Fitting a minibinder to an arginase family protein

This site on an arginase family protein from Enterobacteriaceae poses a mixed chemical problem. Its strands offer backbone groups that need hydrogen-bond partners, while nearby side chains range from oily leucines to charged aspartates. The 70-residue starting binder meets them with two strands and two helices.

Target: MTDKSKKTIRILFPQWQGGNQELYGFGARLLHWLSPASRSPLHTISVPEFNPDTPEPEEGLLYRRQLLSQHDEAWAVLEKEEPDHIVVFGGDCLVDQAPFAWMNARHNGEMGVLWIDSHPDVKTPRDFTNGHTMVLGNLLGGGDPEFASKVKTPVATSRVMYAGLIEEGLTEQESSV

Starting binder: GVLFVKFKAGGETQSLVLLEDEIDEETREDMEELVDLHNELNETDDPDEFAEILLEAIDVLNSIVRRFFQ

The predicted pose of the binder on its target:
């Protein structure tokens, strides 16, 4: 058999710690529940249940060690599976760092990005300690040093198209993908 | 090349990684509709209306998933 069919994986990533809100875990499970039937492998990342008793930040980040552990679990899935297509059912925004960074590096920094996201839910004092407000910064080579260190190939800003921003959205990439 | 698509609203992040050569006109139209629906979500204060629009966006995302991942 020499069929070079594309490999798809699905990742159920019910991460809530990056936003410190229970709704993110529920949202990931709702997305998966509503998704079409599929034969593609489903990988569920191990995420503890929501704890309403918010602990102290760890080096400025709520749940730093849990978030890093979950990132590394997702990274290990990607390294093992080497997928061509990925479906992520998340979660807070930080669920995307591992798949995004992994795929961008695999494609030598030439990955295009359509980022459909609202800006205003990230600008509170809690957002400085919420890792999901830092995801794009991490991918661009800034943000939190420990998470950014996991990004081998930074994303070029010219390849990112924003949409859904309250004040403005990018509707067109000026560089080819 | 490859395209990473992220849609975040409410408690949901749906992300899709697609090969650019496989993106047809119908899928581009779906992506444009996702942008329009997200702009509507940004302007919606009523929780019930927000949920209805969000479910519509999820249906559009599932149309893309159905096309590529079944």
């Amino acid at each position: 058999m020499t069929d070079k069919s594309k490999k798809t994986i699905r990742i159920l990533f019910p991460q809530w710690q990056g936003g410190n809100q229970e709704l993110y875990g529920f949202g990931a499970r709702l997305l998966h529940w509503l998704s079409p039937a599929s034969r593609s492998p489903l990988h569920t990342i191990s995420v503890p249940e929501f704890n309403p008793d918010t602990p102290e930040p760890e080096e400025g980040l709520l749940y730093r060690r849990q978030l890093l552990s979950q990132h590394d679990e997702a990274w290990a899935v990607l390294e093992k599976e080497e997928p061509d297509h990925i479906v992520v059912f998340g979660g807070d925004c930080l669920v995307d760092q591992a798949p995004f960074a992994w795929m961008n590096a695999r494609h030598n920094g030439e990955m295009g990005v359509l980022w459909i996201d609202s800006h205003p839910d990230v600008k509170t004092p809690r957002d400085f300690t919420n890792g999901h407000t830092m995801v794009l910064g991490n991918l661009l080579g800034g943000g939190d040093p420990e998470f950014a260190s996991k990004v081998k190939t930074p994303v070029a800003t010219s390849r990112v198209m924003y949409a859904g921003l309250i004040e403005e959205g990018l509707t067109e990439q000026e560089s080819s993908v | 090349g490859v395209l990473f698509v992220k849609f975040k609203a409410g408690g949901e992040t749906q992300s899709l990684v697609l090969l650019e050569d496989e993106i047809d006109e119908e899928t581009r139209e779906d992506m444009e509709e996702l942008v329009d629906l997200h702009n509507e979500l940004n302007e919606t204060d009523d929780p019930d209306e927000f949920a209805e629009i969000l479910l519509e966006a999820i249906d559009v995302l599932n149309s893309i998933v159905r096309r590529f991942f079944q």

Every outcome and structure here comes from computer prediction, and none from experiment. Each candidate is compared with the working design, the best so far. Binder residues are identified by position, while names such as L114 always belong to the target.

1. Problem: What follows from L to P at position 3 and V to L at position 17? The first-strand leucine touches G112 and V113, and the second-strand valine pairs its backbone with I86. Solution: The candidate scores far below the start. The binder shifts, proline makes no steady contact, and the new leucine trades the I86 pairing for contact with F100. Proline lacks a backbone NH and suits strands poorly, which may contribute.

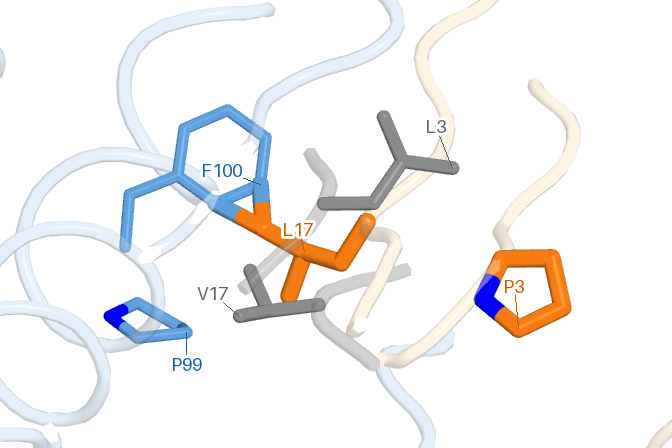
Changes L to P at position 3 and V to L at position 17 near P99 and F100, with the old binder overlaid on the new pose (old side chains gray, new orange, target blue). Here and below, any dashes link polar atoms that lie close in one sampled model; the discussion ignores those that don't recur across predictions.

2. Problem: How do K to Q at position 8 and E to M at position 12 fare? The lysine touches C93 and D117, while the glutamate lies against G27 and L31. Solution: This is expected to be a stronger binder and becomes the working design. Glutamine keeps the lysine's contacts, and methionine adds L30. An uncharged chain plausibly suits that oily helix face, though either change could be responsible.

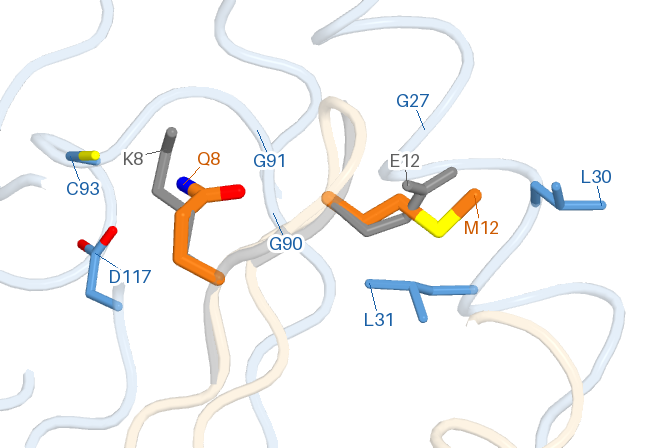
Changes K to Q at position 8 and E to M at position 12, with G27, L30, L31, C93 and D117.

3. Problem: What about V to E at position 2 and Q to R at position 14? The valine rests on H107 and M111, and the glutamine hydrogen-bonds to V88's backbone. Solution: The pair scores far below the working design. Glutamate retains the valine's contacts, but arginine loses the bond and only grazes L31, V88 and F89. Placing charges beside nonpolar groups is a possible cost.

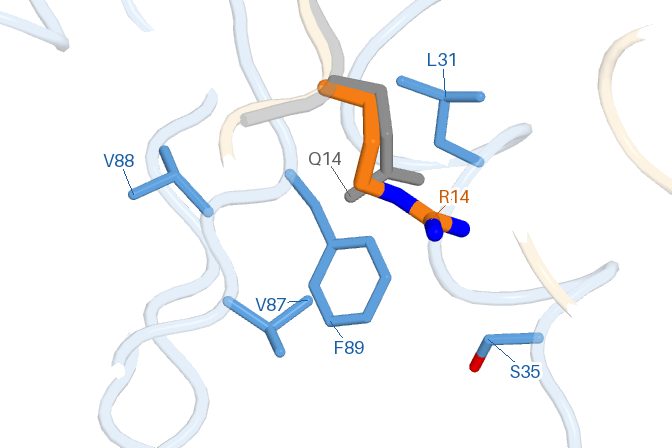
The change Q to R at position 14, near L31, V88 and F89.

4. Problem: What happens with V to L at position 2 and L to W at position 19? The valine touches H107 and M111; the second-strand leucine touches K6 and H85. Solution: The candidate scores about level and is set aside. Leucine adds M103, while tryptophan reaches H107 and bonds to D84's backbone. The extra contact brings no evident gain.

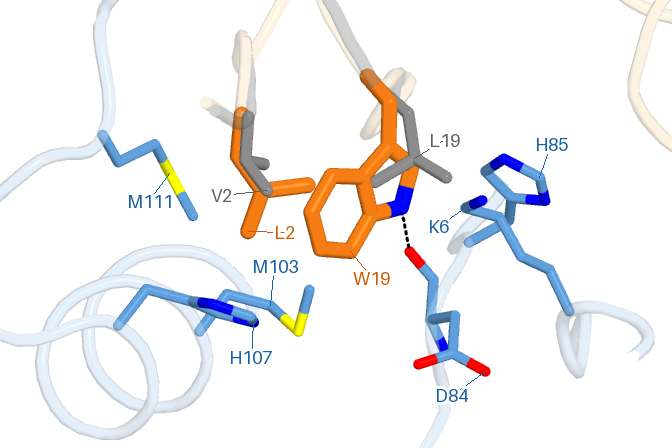
Changes V to L at position 2 and L to W at position 19, with K6, D84, H85, M103 and H107.

5. Problem: Do L to M at position 16 and F to G at position 69 matter? The leucine sits on V87, and the phenylalanine, in the binder's tail, on T8. Solution: Predicted binding is essentially unchanged, so the working design stays. Methionine keeps V87, and glycine forms backbone hydrogen bonds with S38 and S40. These may offset losing the ring.

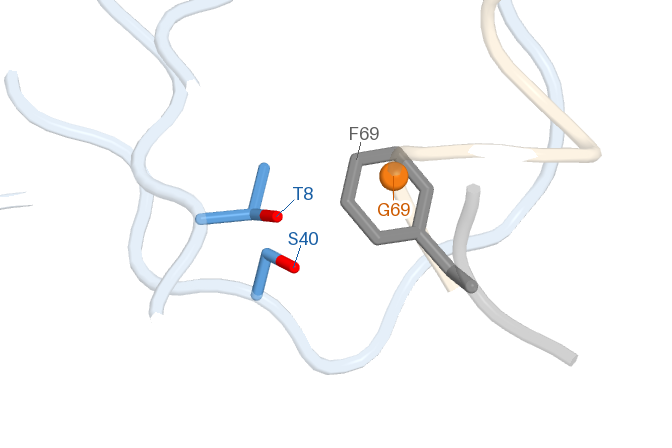
The change F to G at position 69 near T8 and S40, with the old binder overlaid on the new pose.

6. Problem: Where do L to M at position 19 and I to V at position 58 lead? The leucine contacts K6 and H85; the second-helix isoleucine contacts L31 and L34. Solution: The result is roughly a tie, and neither change is kept. Methionine adds D84, and valine holds both leucines, suggesting some tolerance for similar nonpolar side chains.

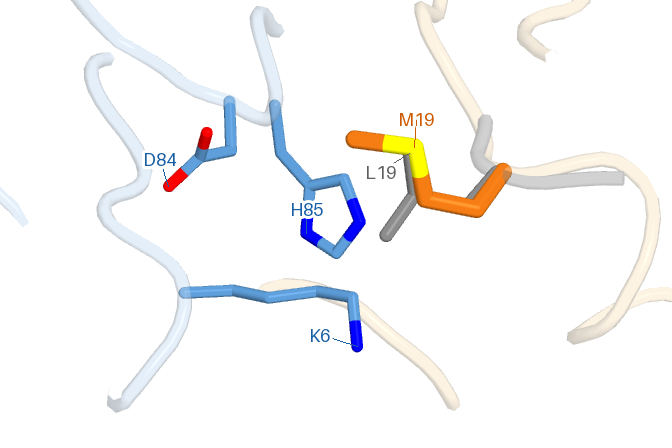
The change L to M at position 19, beside K6, D84 and H85.

7. Problem: What comes of L to M at position 18 and F to L at position 69? The second-strand leucine only brushes H85, and the phenylalanine lies on T8. Solution: This candidate scores above the working design and replaces it. Methionine remains peripheral, while the new leucine settles against R10, P36 and S38. That fit may explain the gain, although neither change is tested alone.

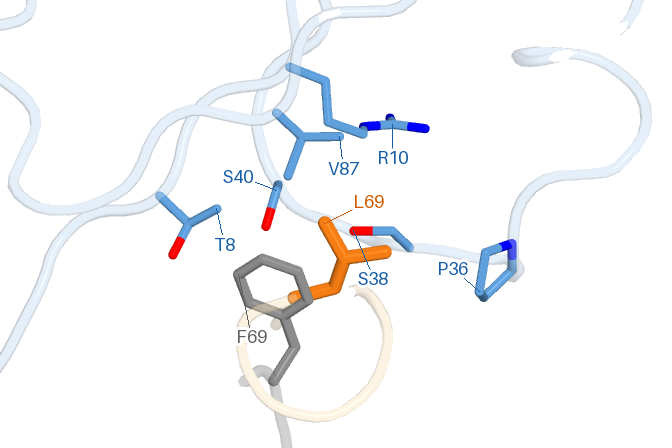
The change F to L at position 69 among T8, R10, P36 and S38, with the old binder overlaid on the new pose.

8. Problem: How does the site take M to K at position 12 and H to T at position 38? The methionine covers G27, L30 and L31; the first-helix histidine touches I116, D117, S118 and G164. Solution: A weaker binder is expected. Lysine keeps the methionine's neighbors, threonine loses G164, and binder position 6 switches a salt bridge from D117 to D96. Returning a charge to the oily patch may be unfavorable.

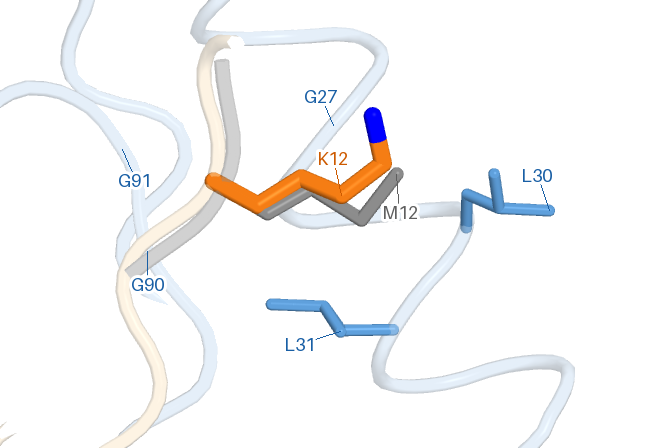
The change M to K at position 12, against G27, L30 and L31.

9. Problem: What results from M to F at position 12, E to D at position 22, H to W at position 38 and I to L at position 58? The old residues touch, respectively, the helix around L30, K6 and H85, the stretch around D117, and L31 and L34. Solution: The combination scores far below the working design. Aspartate gains a salt bridge with K6 and tryptophan adds A163, but phenylalanine loses L30 and leucine hardly reaches its partners. Binder position 42 also loses its bond to S118. Poorer shape matching may outweigh the gains.

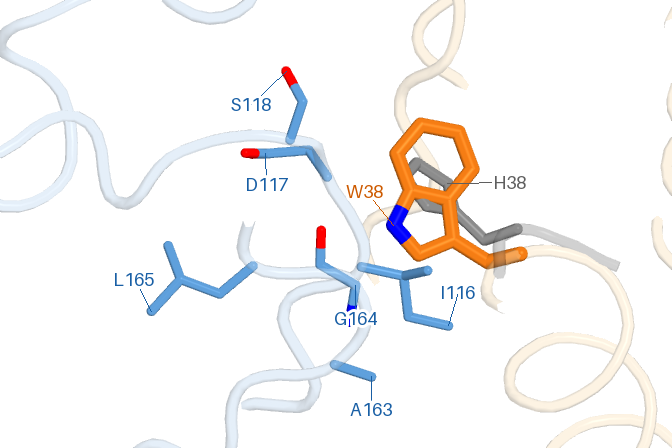
The change H to W at position 38, near I116, D117, S118, A163 and G164.

10. Problem: What is the effect of F to W at position 4, V to L at position 5, K to H at position 6 and H to K at position 38? The phenylalanine touches D96, F100 and M111, and the valine L114. The lysine forms salt bridges with D117 and D121, while the histidine lies along I116 to S118. Solution: Expected to be a stronger binder, this becomes the working design. Tryptophan adds P99 and a hydrogen bond to D96, and leucine adds I116. The new histidine bonds to D96 and D117, and the new lysine to S118. Combining packing with hydrogen bonding probably helps, but no single change can be credited.

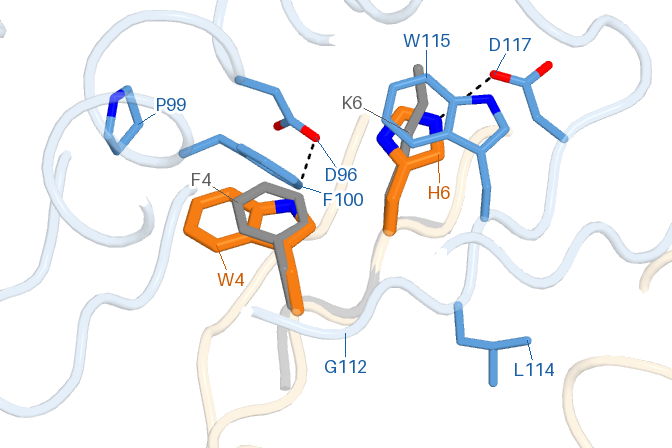
Changes F to W at position 4 and K to H at position 6, with D96, P99, F100 and D117.

11. Problem: What about G to W at position 11, S to R at position 15, N to F at position 62 and L to F at position 69? The loop glycine skims the helix around Y24, the serine bonds to D96, the asparagine bonds to L34's backbone, and the leucine touches R10, P36, S38 and V87. Solution: A much weaker binder is expected. Tryptophan spreads over that helix, arginine forms a salt bridge with D96, and position 69 keeps its partners. Position 62 gains packing but loses its hydrogen bond. So much added bulk may strain the fit.

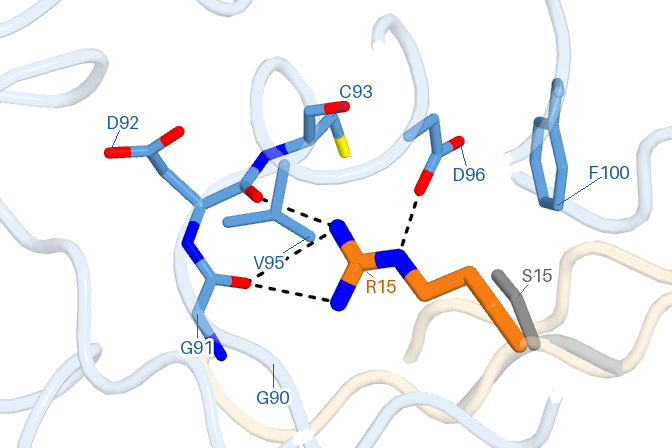
The change S to R at position 15, near D92, V95 and D96.

12. Problem: How does S to R at position 15 fare alongside T to I at position 13? The serine bonds to D96, and the threonine touches V95 and bonds to G91's backbone. Solution: The candidate scores below the working design. Arginine again bridges to D96, while isoleucine moves against D92 and C93, losing V95 and the G91 bond. Small hydroxyl side chains may suit this stretch better.

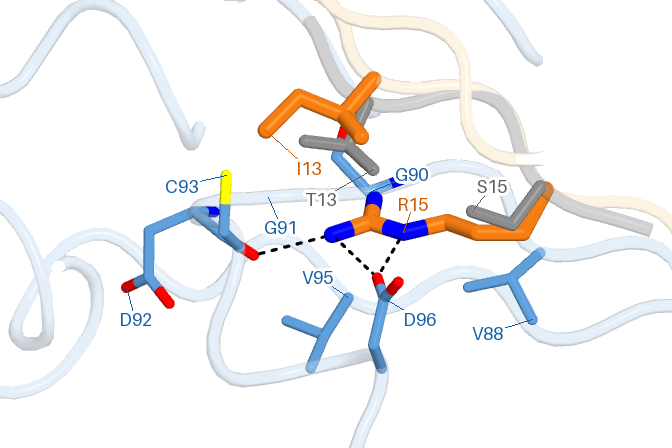
Changes T to I at position 13 and S to R at position 15, with G91, D92, C93, V95 and D96.

13. Problem: What do L to I at position 5 and M to P at position 31 do? The leucine touches L114 and I116, and the first-helix methionine also meets L114. Solution: Together they score far below the working design. Both replacements make only glancing contact with those residues. Proline may also distort the binder's helix.

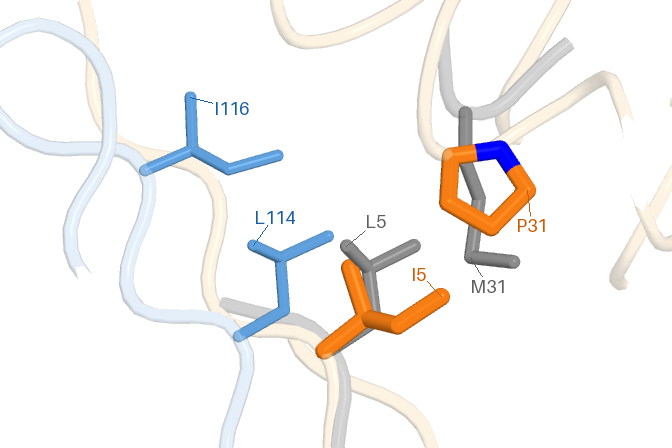
Changes L to I at position 5 and M to P at position 31, beside L114 and I116.

14. Problem: What follows from W to I at position 4 and L to W at position 34? The tryptophan bonds to D96 and touches P99, F100 and M111; the first-helix leucine scarcely meets I116. Solution: Much weaker binding is predicted. Isoleucine loses D96 and P99. The new tryptophan reaches I116, but binder position 5 loses it, so both lost contact and crowding are plausible causes.

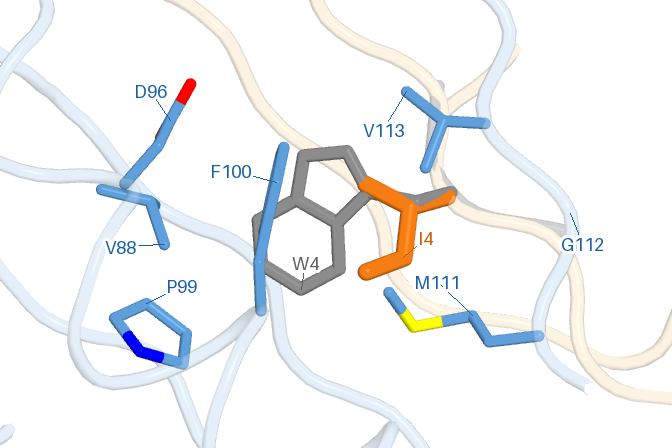
The change W to I at position 4, among D96, P99, F100 and M111.

15. Problem: What comes of V to S at position 2, F to I at position 7, Q to I at position 8 and L to F at position 16? The old residues touch, respectively, H107 and M111, I116, C93 and D117, and V87. Solution: This scores below the working design. Serine trades packing for a hydrogen bond to H107, and the other three keep their partners. Binder position 5 loses L114 and I116, and position 6 loses packing on D117, suggesting a looser first strand.

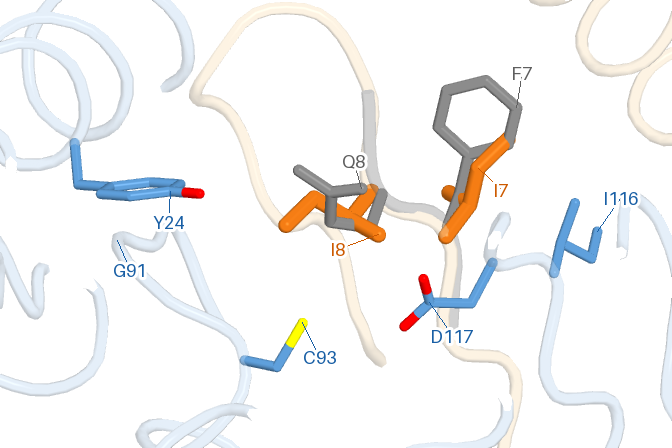
Changes F to I at position 7 and Q to I at position 8, near C93, I116 and D117.

The best design is candidate 10, which also carries the changes from candidates 2 and 7. It is expected to be a much stronger binder than the start, and its interface is predicted with confidence.

Final binder: GVLWLHFQAGGMTQSLVMLEDEIDEETREDMEELVDLKNELNETDDPDEFAEILLEAIDVLNSIVRRFLQ

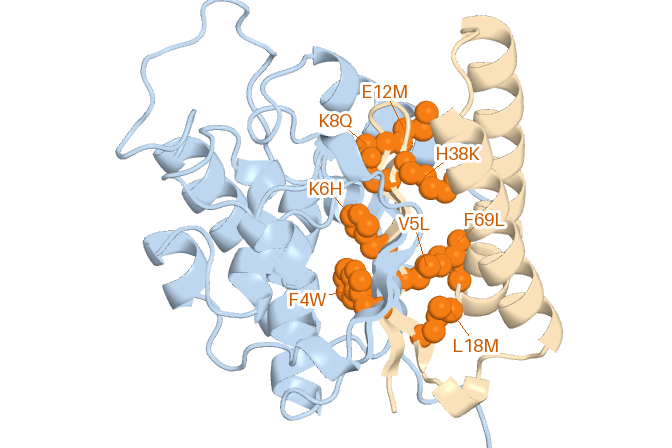
The final complex, with the target pale blue, the binder pale orange and side chains that differ from the start as orange spheres.

Because changes always come in groups, individual preferences are inferences. The predictions favor two well-paired strands: binder positions 2, 4, 6 and 8 along G112 to I116, and positions 13, 15 and 17 along G90 to I86. Around D96 and D117, they favor hydrogen-bonding side chains, with tryptophan at position 4, histidine at 6 and serine at 15. Threonine at 13, glutamine at 14, lysine at 38 and asparagines at 42 and 62 supply further polar links.

For packing, they favor leucine at position 5 and methionine at 31 on L114, methionine at 12 on L30 and L31, and leucine at 69 by P36. Position 19 appears tolerant. They argue against proline in these strands and helices, charge at position 12, arginine at 14 or 15, and added bulk that comes at the expense of existing hydrogen bonds or packing.